Changing a minibinder against an iron-sulfur cluster assembly protein

The target is an iron-sulfur cluster assembly protein from Cytophagales.

Target sequence: MFFNEIENPVRLTPEARTQIQDTFRANKIPDTYGLRVGIRGGGCGSSWLLGFDQPGQTDEVFEIDSIRIIIDKKHLLYVFGVEVGYENSEEERGFTIQKSDEKLSDHSVK

Starting binder sequence: QRQKFLPFRVEEVDGLLRIYLGDFPAVVTPPAGSPFSFIIANSARKATVEVTADGKTRTFVYDKKTDELRPQ

Predicted starting complex, target first:
Amino acid sequence: MFFNEIENPVRLTPEARTQIQDTFRANKIPDTYGLRVGIRGGGCGSSWLLGFDQPGQTDEVFEIDSIRIIIDKKHLLYVFGVEVGYENSEEERGFTIQKSDEKLSDHSVK
Amino acid sequence: QRQKFLPFRVEEVDGLLRIYLGDFPAVVTPPAGSPFSFIIANSARKATVEVTADGKTRTFVYDKKTDELRPQ
Repeated sequence: MFFNEIENPVRLTPEARTQIQDTFRANKIPDTYGLRVGIRGGGCGSSWLLGFDQPGQTDEVFEIDSIRIIIDKKHLLYVFGVEVGYENSEEERGFTIQKSDEKLSDHSVK
Repeated sequence: QRQKFLPFRVEEVDGLLRIYLGDFPAVVTPPAGSPFSFIIANSARKATVEVTADGKTRTFVYDKKTDELRPQ
């Protein structure tokens, strides 16, 4: 059996998957679009990117839990291992981004 | 650590797209049906929203500490 060349670089929680699908449906976003996951900046000012976009020439495209995920090739190493979640509480709602290894290492902080 | 994005949604109003960050209307874009992209860059202090339509990008910055949204 052939080894796949690229593993899925990110994970989606069930809540995030549902919210992404609902956002696409409610806003009639074409099925040629996907969810962009990336990173901007370096050093002290890094920002996670989320968005709705079409794939471009420098992008890799993944299908993860029936969601099209778009990642610029230059971001792949930085976003590998990221989990996209969704928080839906009375206090706050919104997508979340967390690296899995940061979650594990957070156990030893404080 | 875990980084949380403000809730956002997109809706069409009077042939224009609106993007909300929380309860604030953030962006009004060209009429629906035009190719667009919508990207949020999120950090602890700021969220930057970039909307590209008709080959032109508009940028808005939301300051989480002052709760202000400004075009750039």

Every structure and binding outcome described here comes from a prediction model rather than from measurement.

Q: With the starting binder as the reference, what do Val10→Ala, Asp14→Gly and Ser37→Phe do?

A: Predicted binding is reduced, and the mutant has no reliable pose. In the reference, Val10 touches target Asn27, Ser37 touches target Asp53, and Asp14 has no lasting contact. A bulky ring may sit poorly beside the target's aspartate.

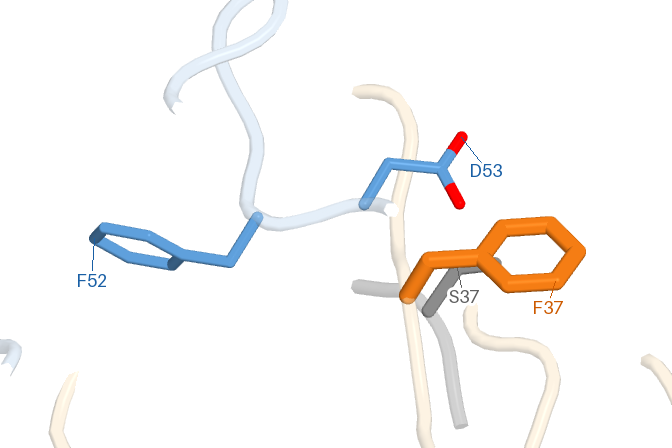
Ser37→Phe, overlaid on the reference pose, with the old side chain gray, the new one orange and target Phe52 and Asp53 blue. Only one of the repeated predictions is pictured each time, with dashes for its possible hydrogen bonds; the text counts only contacts that most of the models share.

Q: How does the binder fare with Arg2→Tyr, Gln3→Leu and Ile39→Arg?

A: It underperforms in silico and cannot be placed with confidence. Tyrosine cannot keep Arg2's salt bridge to target Glu87. Binder Ile39 lies against target Arg36, Leu49, Gly51 and Asp53, so an arginine there may be repelled by the target's own.

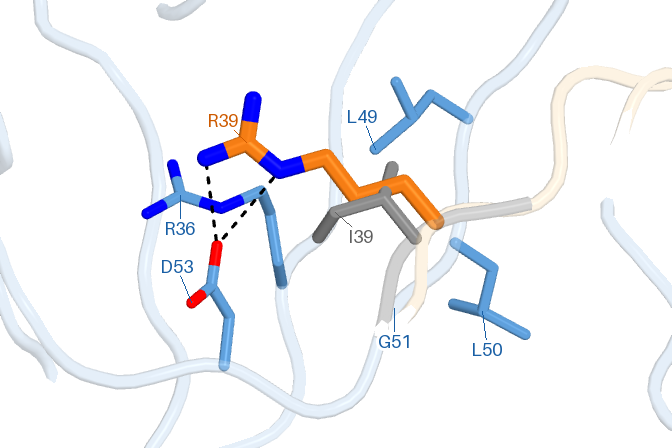
Ile39→Arg beside target Arg36, Leu49 and Asp53.

Q: What follows from Lys4→Leu, Ile40→Val and Ser43→Ala?

A: Computed binding goes up sharply, and this mutant becomes the reference. Binder position 4 gives up salt bridges to target Glu87 and Glu92, and its leucine rests on target Glu92 and Gly94. Binder Arg2 gains a bridge to that Glu92, while binder Phe8 adds contact with target Leu50 and Gly51. Val40 keeps the backbone hydrogen bond to target Leu50, and Ala43 only grazes target Ser47. Better nonpolar packing may explain the gain, but no single change can be credited.

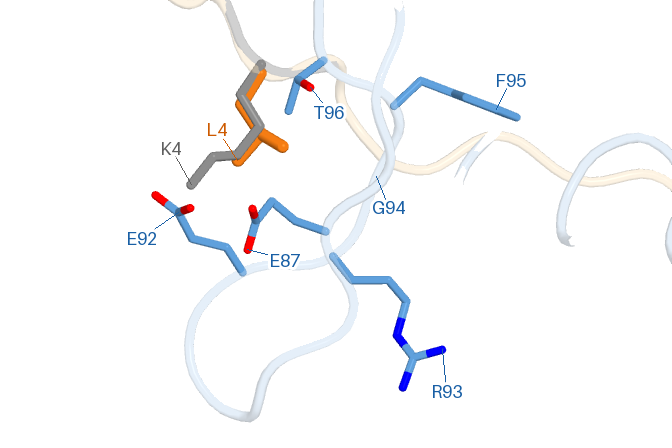
Lys4→Leu beside target Glu87, Glu92 and Gly94.

Q: What happens with Val10→Pro, Phe38→Ala and Ile39→Leu?

A: Predicted affinity is much lower, with no dependable pose. In the reference, binder Val10 and Phe38 make backbone hydrogen bonds to target Asn27 and Phe52, respectively. Proline lacks an amide hydrogen and alanine is a weak strand former, so both binder strands may suffer.

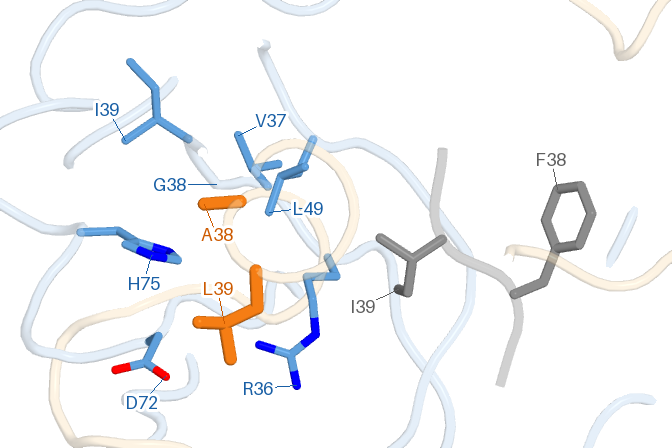
Ile39→Leu and Phe38→Ala, overlaid on the reference pose, near target Arg36 and Leu49.

Q: What is the effect of Glu11→Asn, Glu12→Arg and Phe36→Tyr?

A: The mutant is far inferior by the score, and its placement is uncertain. The reference's two glutamates lie by target Asn27, and its Phe36 nestles against target Tyr33 and Phe52. Either the shift in charge or the added hydroxyl could be responsible.

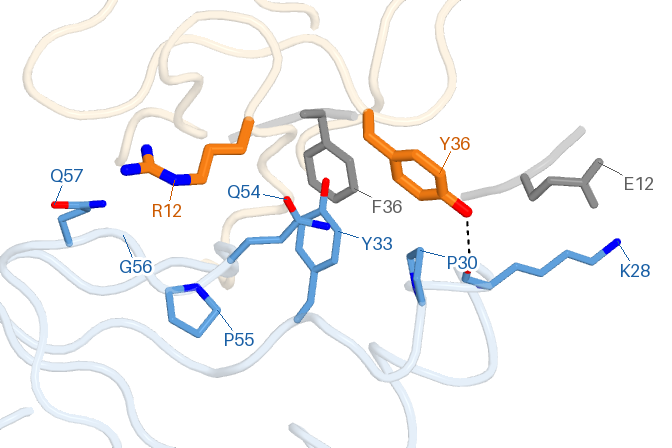
Phe36→Tyr and Glu12→Arg near target Lys28, Tyr33 and Gln54.

Q: How do Gln3→Leu, Phe5→Met and Glu11→Thr compare with the reference?

A: Computed binding goes down steeply, and no trustworthy pose emerges. Binder Gln3 normally touches target Trp48, while Phe5 sits among target Trp48, Leu50, Phe95 and Ile97. Flexible methionine may fill this hydrophobic patch less well than a flat ring.

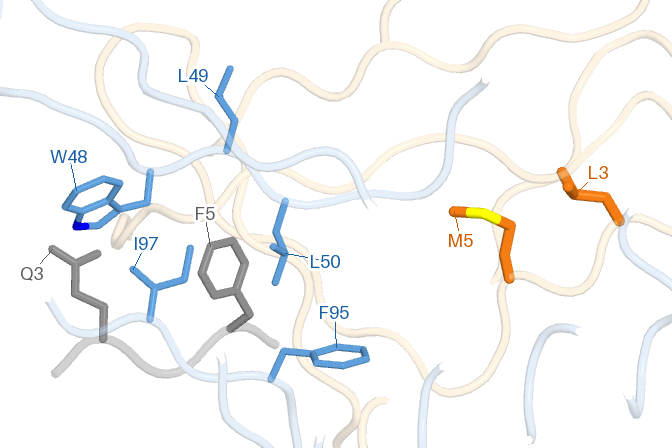
Phe5→Met and Gln3→Leu, overlaid on the reference pose, near target Trp48, Phe95 and Ile97.

Q: What about Phe8→Val, Glu11→Gln and Ala43→Glu?

A: Predicted binding is greatly reduced. Binder Phe8 reaches target Leu50, Gly51, Phe52 and Phe95, whereas valine reaches only Phe52. Binder Val10 and Phe36 also lose their hold on that ring, and Gln11 still just brushes target Asn27. Glu43 gains a salt bridge to target Arg40, apparently too little to offset the thinner cover of the target's aromatic rings.

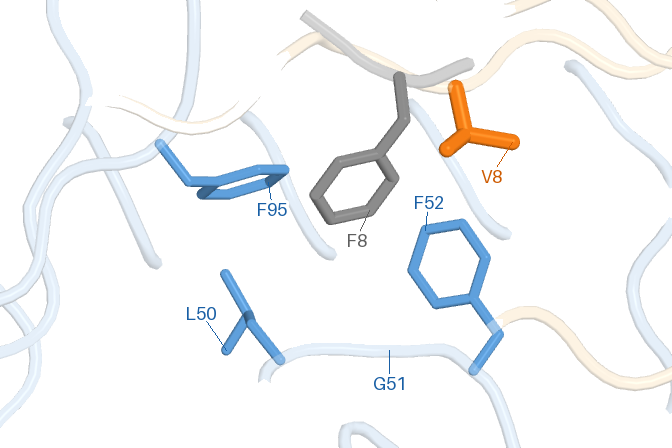
Phe8→Val beside target Leu50, Phe52 and Phe95.

Q: What comes of Leu4→Tyr, Phe5→Val and Val10→Met?

A: This mutant underperforms badly in silico. Binder Tyr4 takes over Phe5's hydrophobic site and its backbone bond to target Phe95, leaving Val5 skimming target Arg93 and Gly94. The strand seems to slip by one residue, which may explain why Arg2 loses target Glu92 and Gln3 loses target Trp48. Met10 keeps target Asn27 but no longer touches target Phe52.

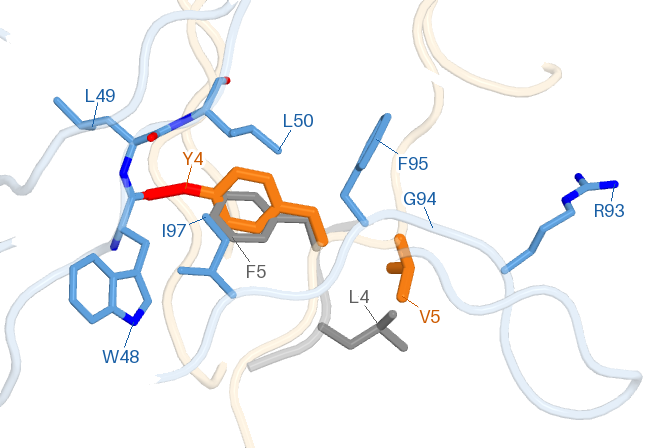
Leu4→Tyr and Phe5→Val near target Trp48, Gly94 and Phe95.

Q: How does the binder respond to Gln1→Lys, Ala43→Arg and Glu50→Asp?

A: Its predicted affinity is far lower. Position 1 stays at the fringe, Arg43 gains a hydrogen bond to the backbone of target Gly45, and Asp50 preserves the salt bridge to target Arg40. These contacts do not explain the loss.

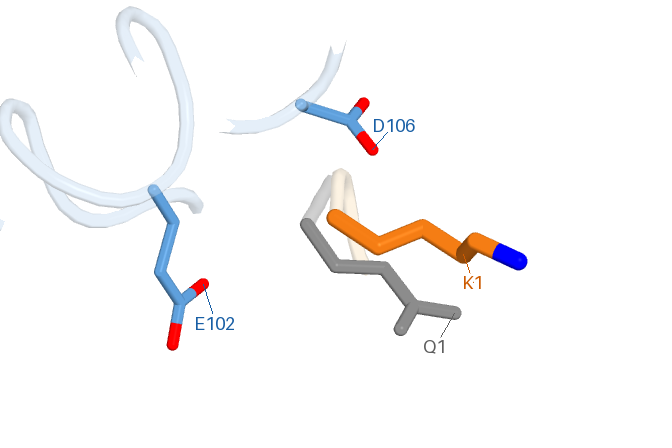
Gln1→Lys with target Glu102 and Asp106.

Q: What do Pro7→Glu, Phe8→Pro and Ala26→Glu do?

A: Computed binding goes down a long way, leaving the pose unresolved. In the reference, Pro7 leans on target Arg93 and Ala26 has no stable contact. Proline at binder position 8 removes a large hydrophobic side chain and may also distort its strand.

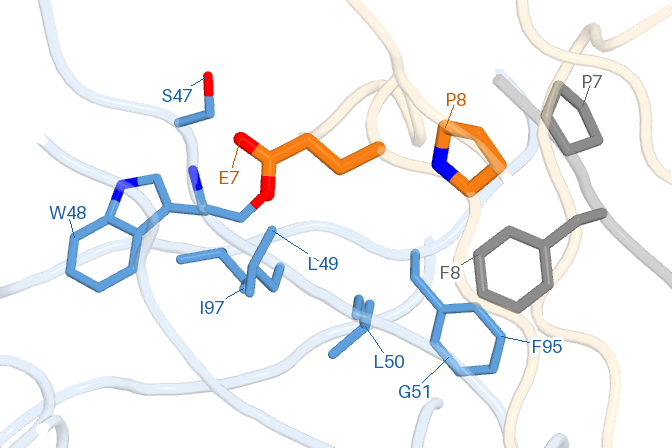
Pro7→Glu and Phe8→Pro, overlaid on the reference pose, near target Leu50 and Phe95.

Q: What happens with Arg2→Tyr, Gln3→Val and Phe8→Ile?

A: By the score, the mutant is markedly inferior. Binder position 2 loses its salt bridges to target Glu87 and Glu92, and position 3 its backbone bond to target Ile97. Binder Leu4 replaces Phe5 as the backbone partner of target Phe95, again suggesting a slipped strand. Ile8 touches target Thr23 and Phe52 but misses Phe95.

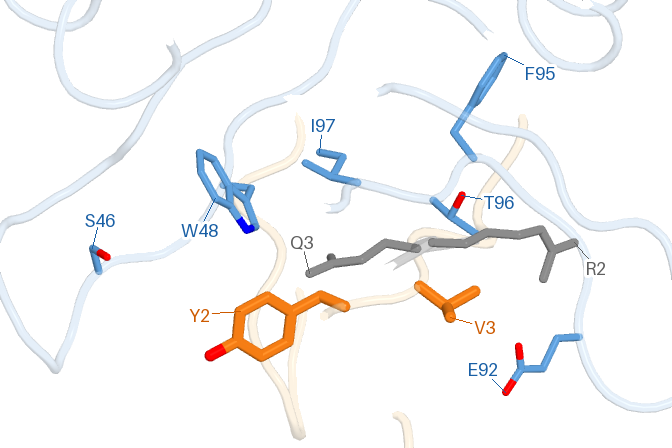
Arg2→Tyr and Gln3→Val near target Trp48, Glu92 and Ile97, with the reference overlaid on the mutant's pose.

Q: What is the effect of Gln1→Asp, Glu12→Asp and Phe36→Asp?

A: Predicted binding is strongly reduced, without a credible pose. The reference's Phe36 lies against target Tyr33 and Phe52, and a small, charged aspartate probably suits those rings poorly, although the other changes may contribute.

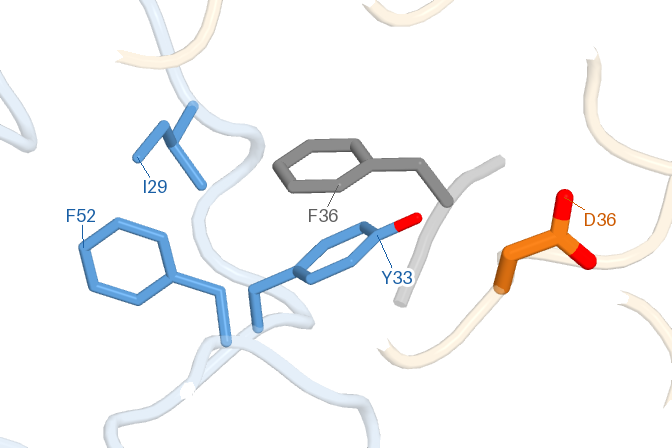
Phe36→Asp beside target Ile29, Tyr33 and Phe52.

Q: What comes of Phe8→Ile, Pro30→Ile and Ile39→Leu?

A: The mutant outperforms the reference in silico and replaces it. Binder Ile8 lets go of target Leu50 and Gly51 but here keeps both Phe52 and Phe95. Leu39 retains target Arg36 and Asp53 while releasing target Leu49 and Gly51, and position 30 still has no consistent contact. Elsewhere, Val10 gains target Thr23, Ala41 meets target Arg40, and Glu11 forms a backbone hydrogen bond with target Asn27. The gain may reflect this resettled fit, though which change drives it is unknown.

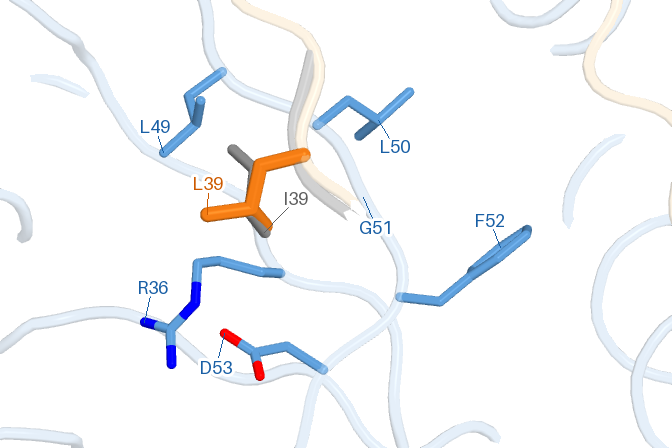
Ile39→Leu beside target Arg36, Leu49 and Asp53.

Q: How does the binder fare with Ser37→Phe, Ala41→Thr and Asn42→Ile?

A: Predicted affinity is much lower, and the binder cannot be reliably positioned. In the reference, Ser37 hydrogen-bonds to target Asp53, Ala41 touches target Arg40, and Asn42 pairs with the backbone of target Trp48. Phenylalanine removes the serine's hydroxyl, and the added bulk may crowd this strand.

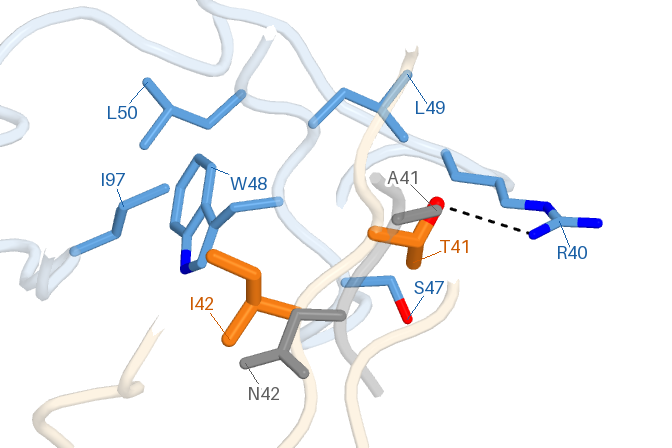
Ala41→Thr and Asn42→Ile near target Arg40, Ser47 and Trp48.

Q: What about Leu4→Ser, Phe5→Val and Glu50→Gln?

A: The mutant underperforms heavily in silico and yields no convincing pose. Smaller side chains at binder positions 4 and 5 probably give up packing, and neutral glutamine cannot maintain the salt bridge to target Arg40.

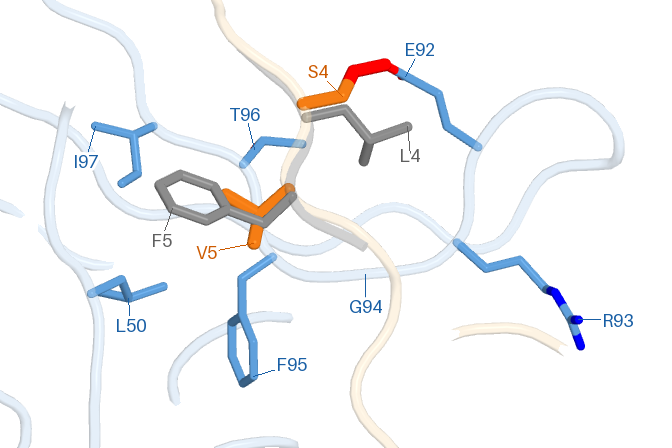
Phe5→Val and Leu4→Ser near target Leu50, Glu92 and Phe95.

Q: What follows from Phe5→Arg, Phe38→Arg and Glu50→Arg?

A: Computed binding goes down drastically, and the pose is in doubt. In the reference arrangement, binder Arg5 would bring a charge into the hydrophobic patch and Arg50 would face target Arg40. Both are plausibly costly.

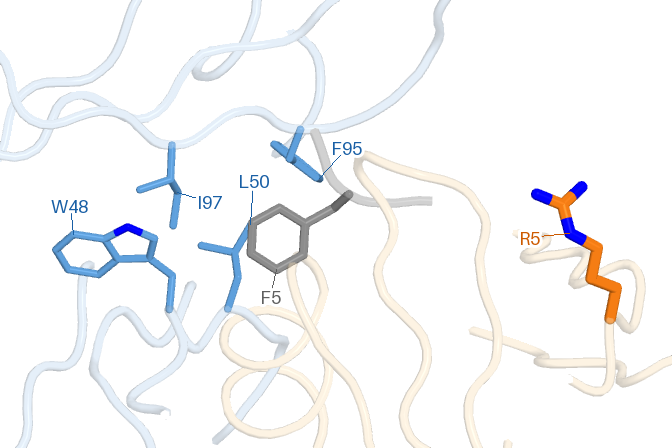
Phe5→Arg, overlaid on the reference pose, among target Trp48, Leu50, Phe95 and Ile97.

The best design overall carries Lys4→Leu, Phe8→Ile, Pro30→Ile, Ile39→Leu, Ile40→Val and Ser43→Ala. Its interface is modelled with confidence, and its predicted binding is greatly improved over the start.

Final sequence: QRQLFLPIRVEEVDGLLRIYLGDFPAVVTIPAGSPFSFLVANAARKATVEVTADGKTRTFVYDKKTDELRPQ

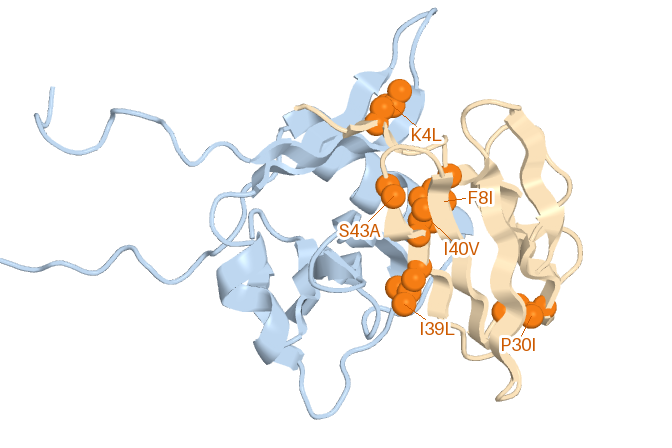
The final complex, with the target pale blue, the binder pale orange and side chains that differ from the start as orange spheres.

The predictions favor a binder that pairs with two target strands: binder positions 3 and 5 bond to the backbone of target Ile97 and Phe95, and positions 38, 40 and 42 to that of target Phe52, Leu50 and Trp48. Because changes come in groups, the side-chain preferences are inferences. The favored nonpolar residues are leucine at 4, phenylalanine at 5 and 36, valine at 10, leucine or isoleucine at 39, and isoleucine or phenylalanine at 8, placed to reach both target Phe52 and Phe95.

Around them, the predictions favor binder Arg2 facing target Glu87 and Glu92, Glu50 facing target Arg40, Ser37 beside target Asp53, and backbone bonds from positions 10 to 12 to target Asn27. They disfavor mutants with proline in the contacting strands, charges on the aromatic patches, or changes that shift the first strand's pairing.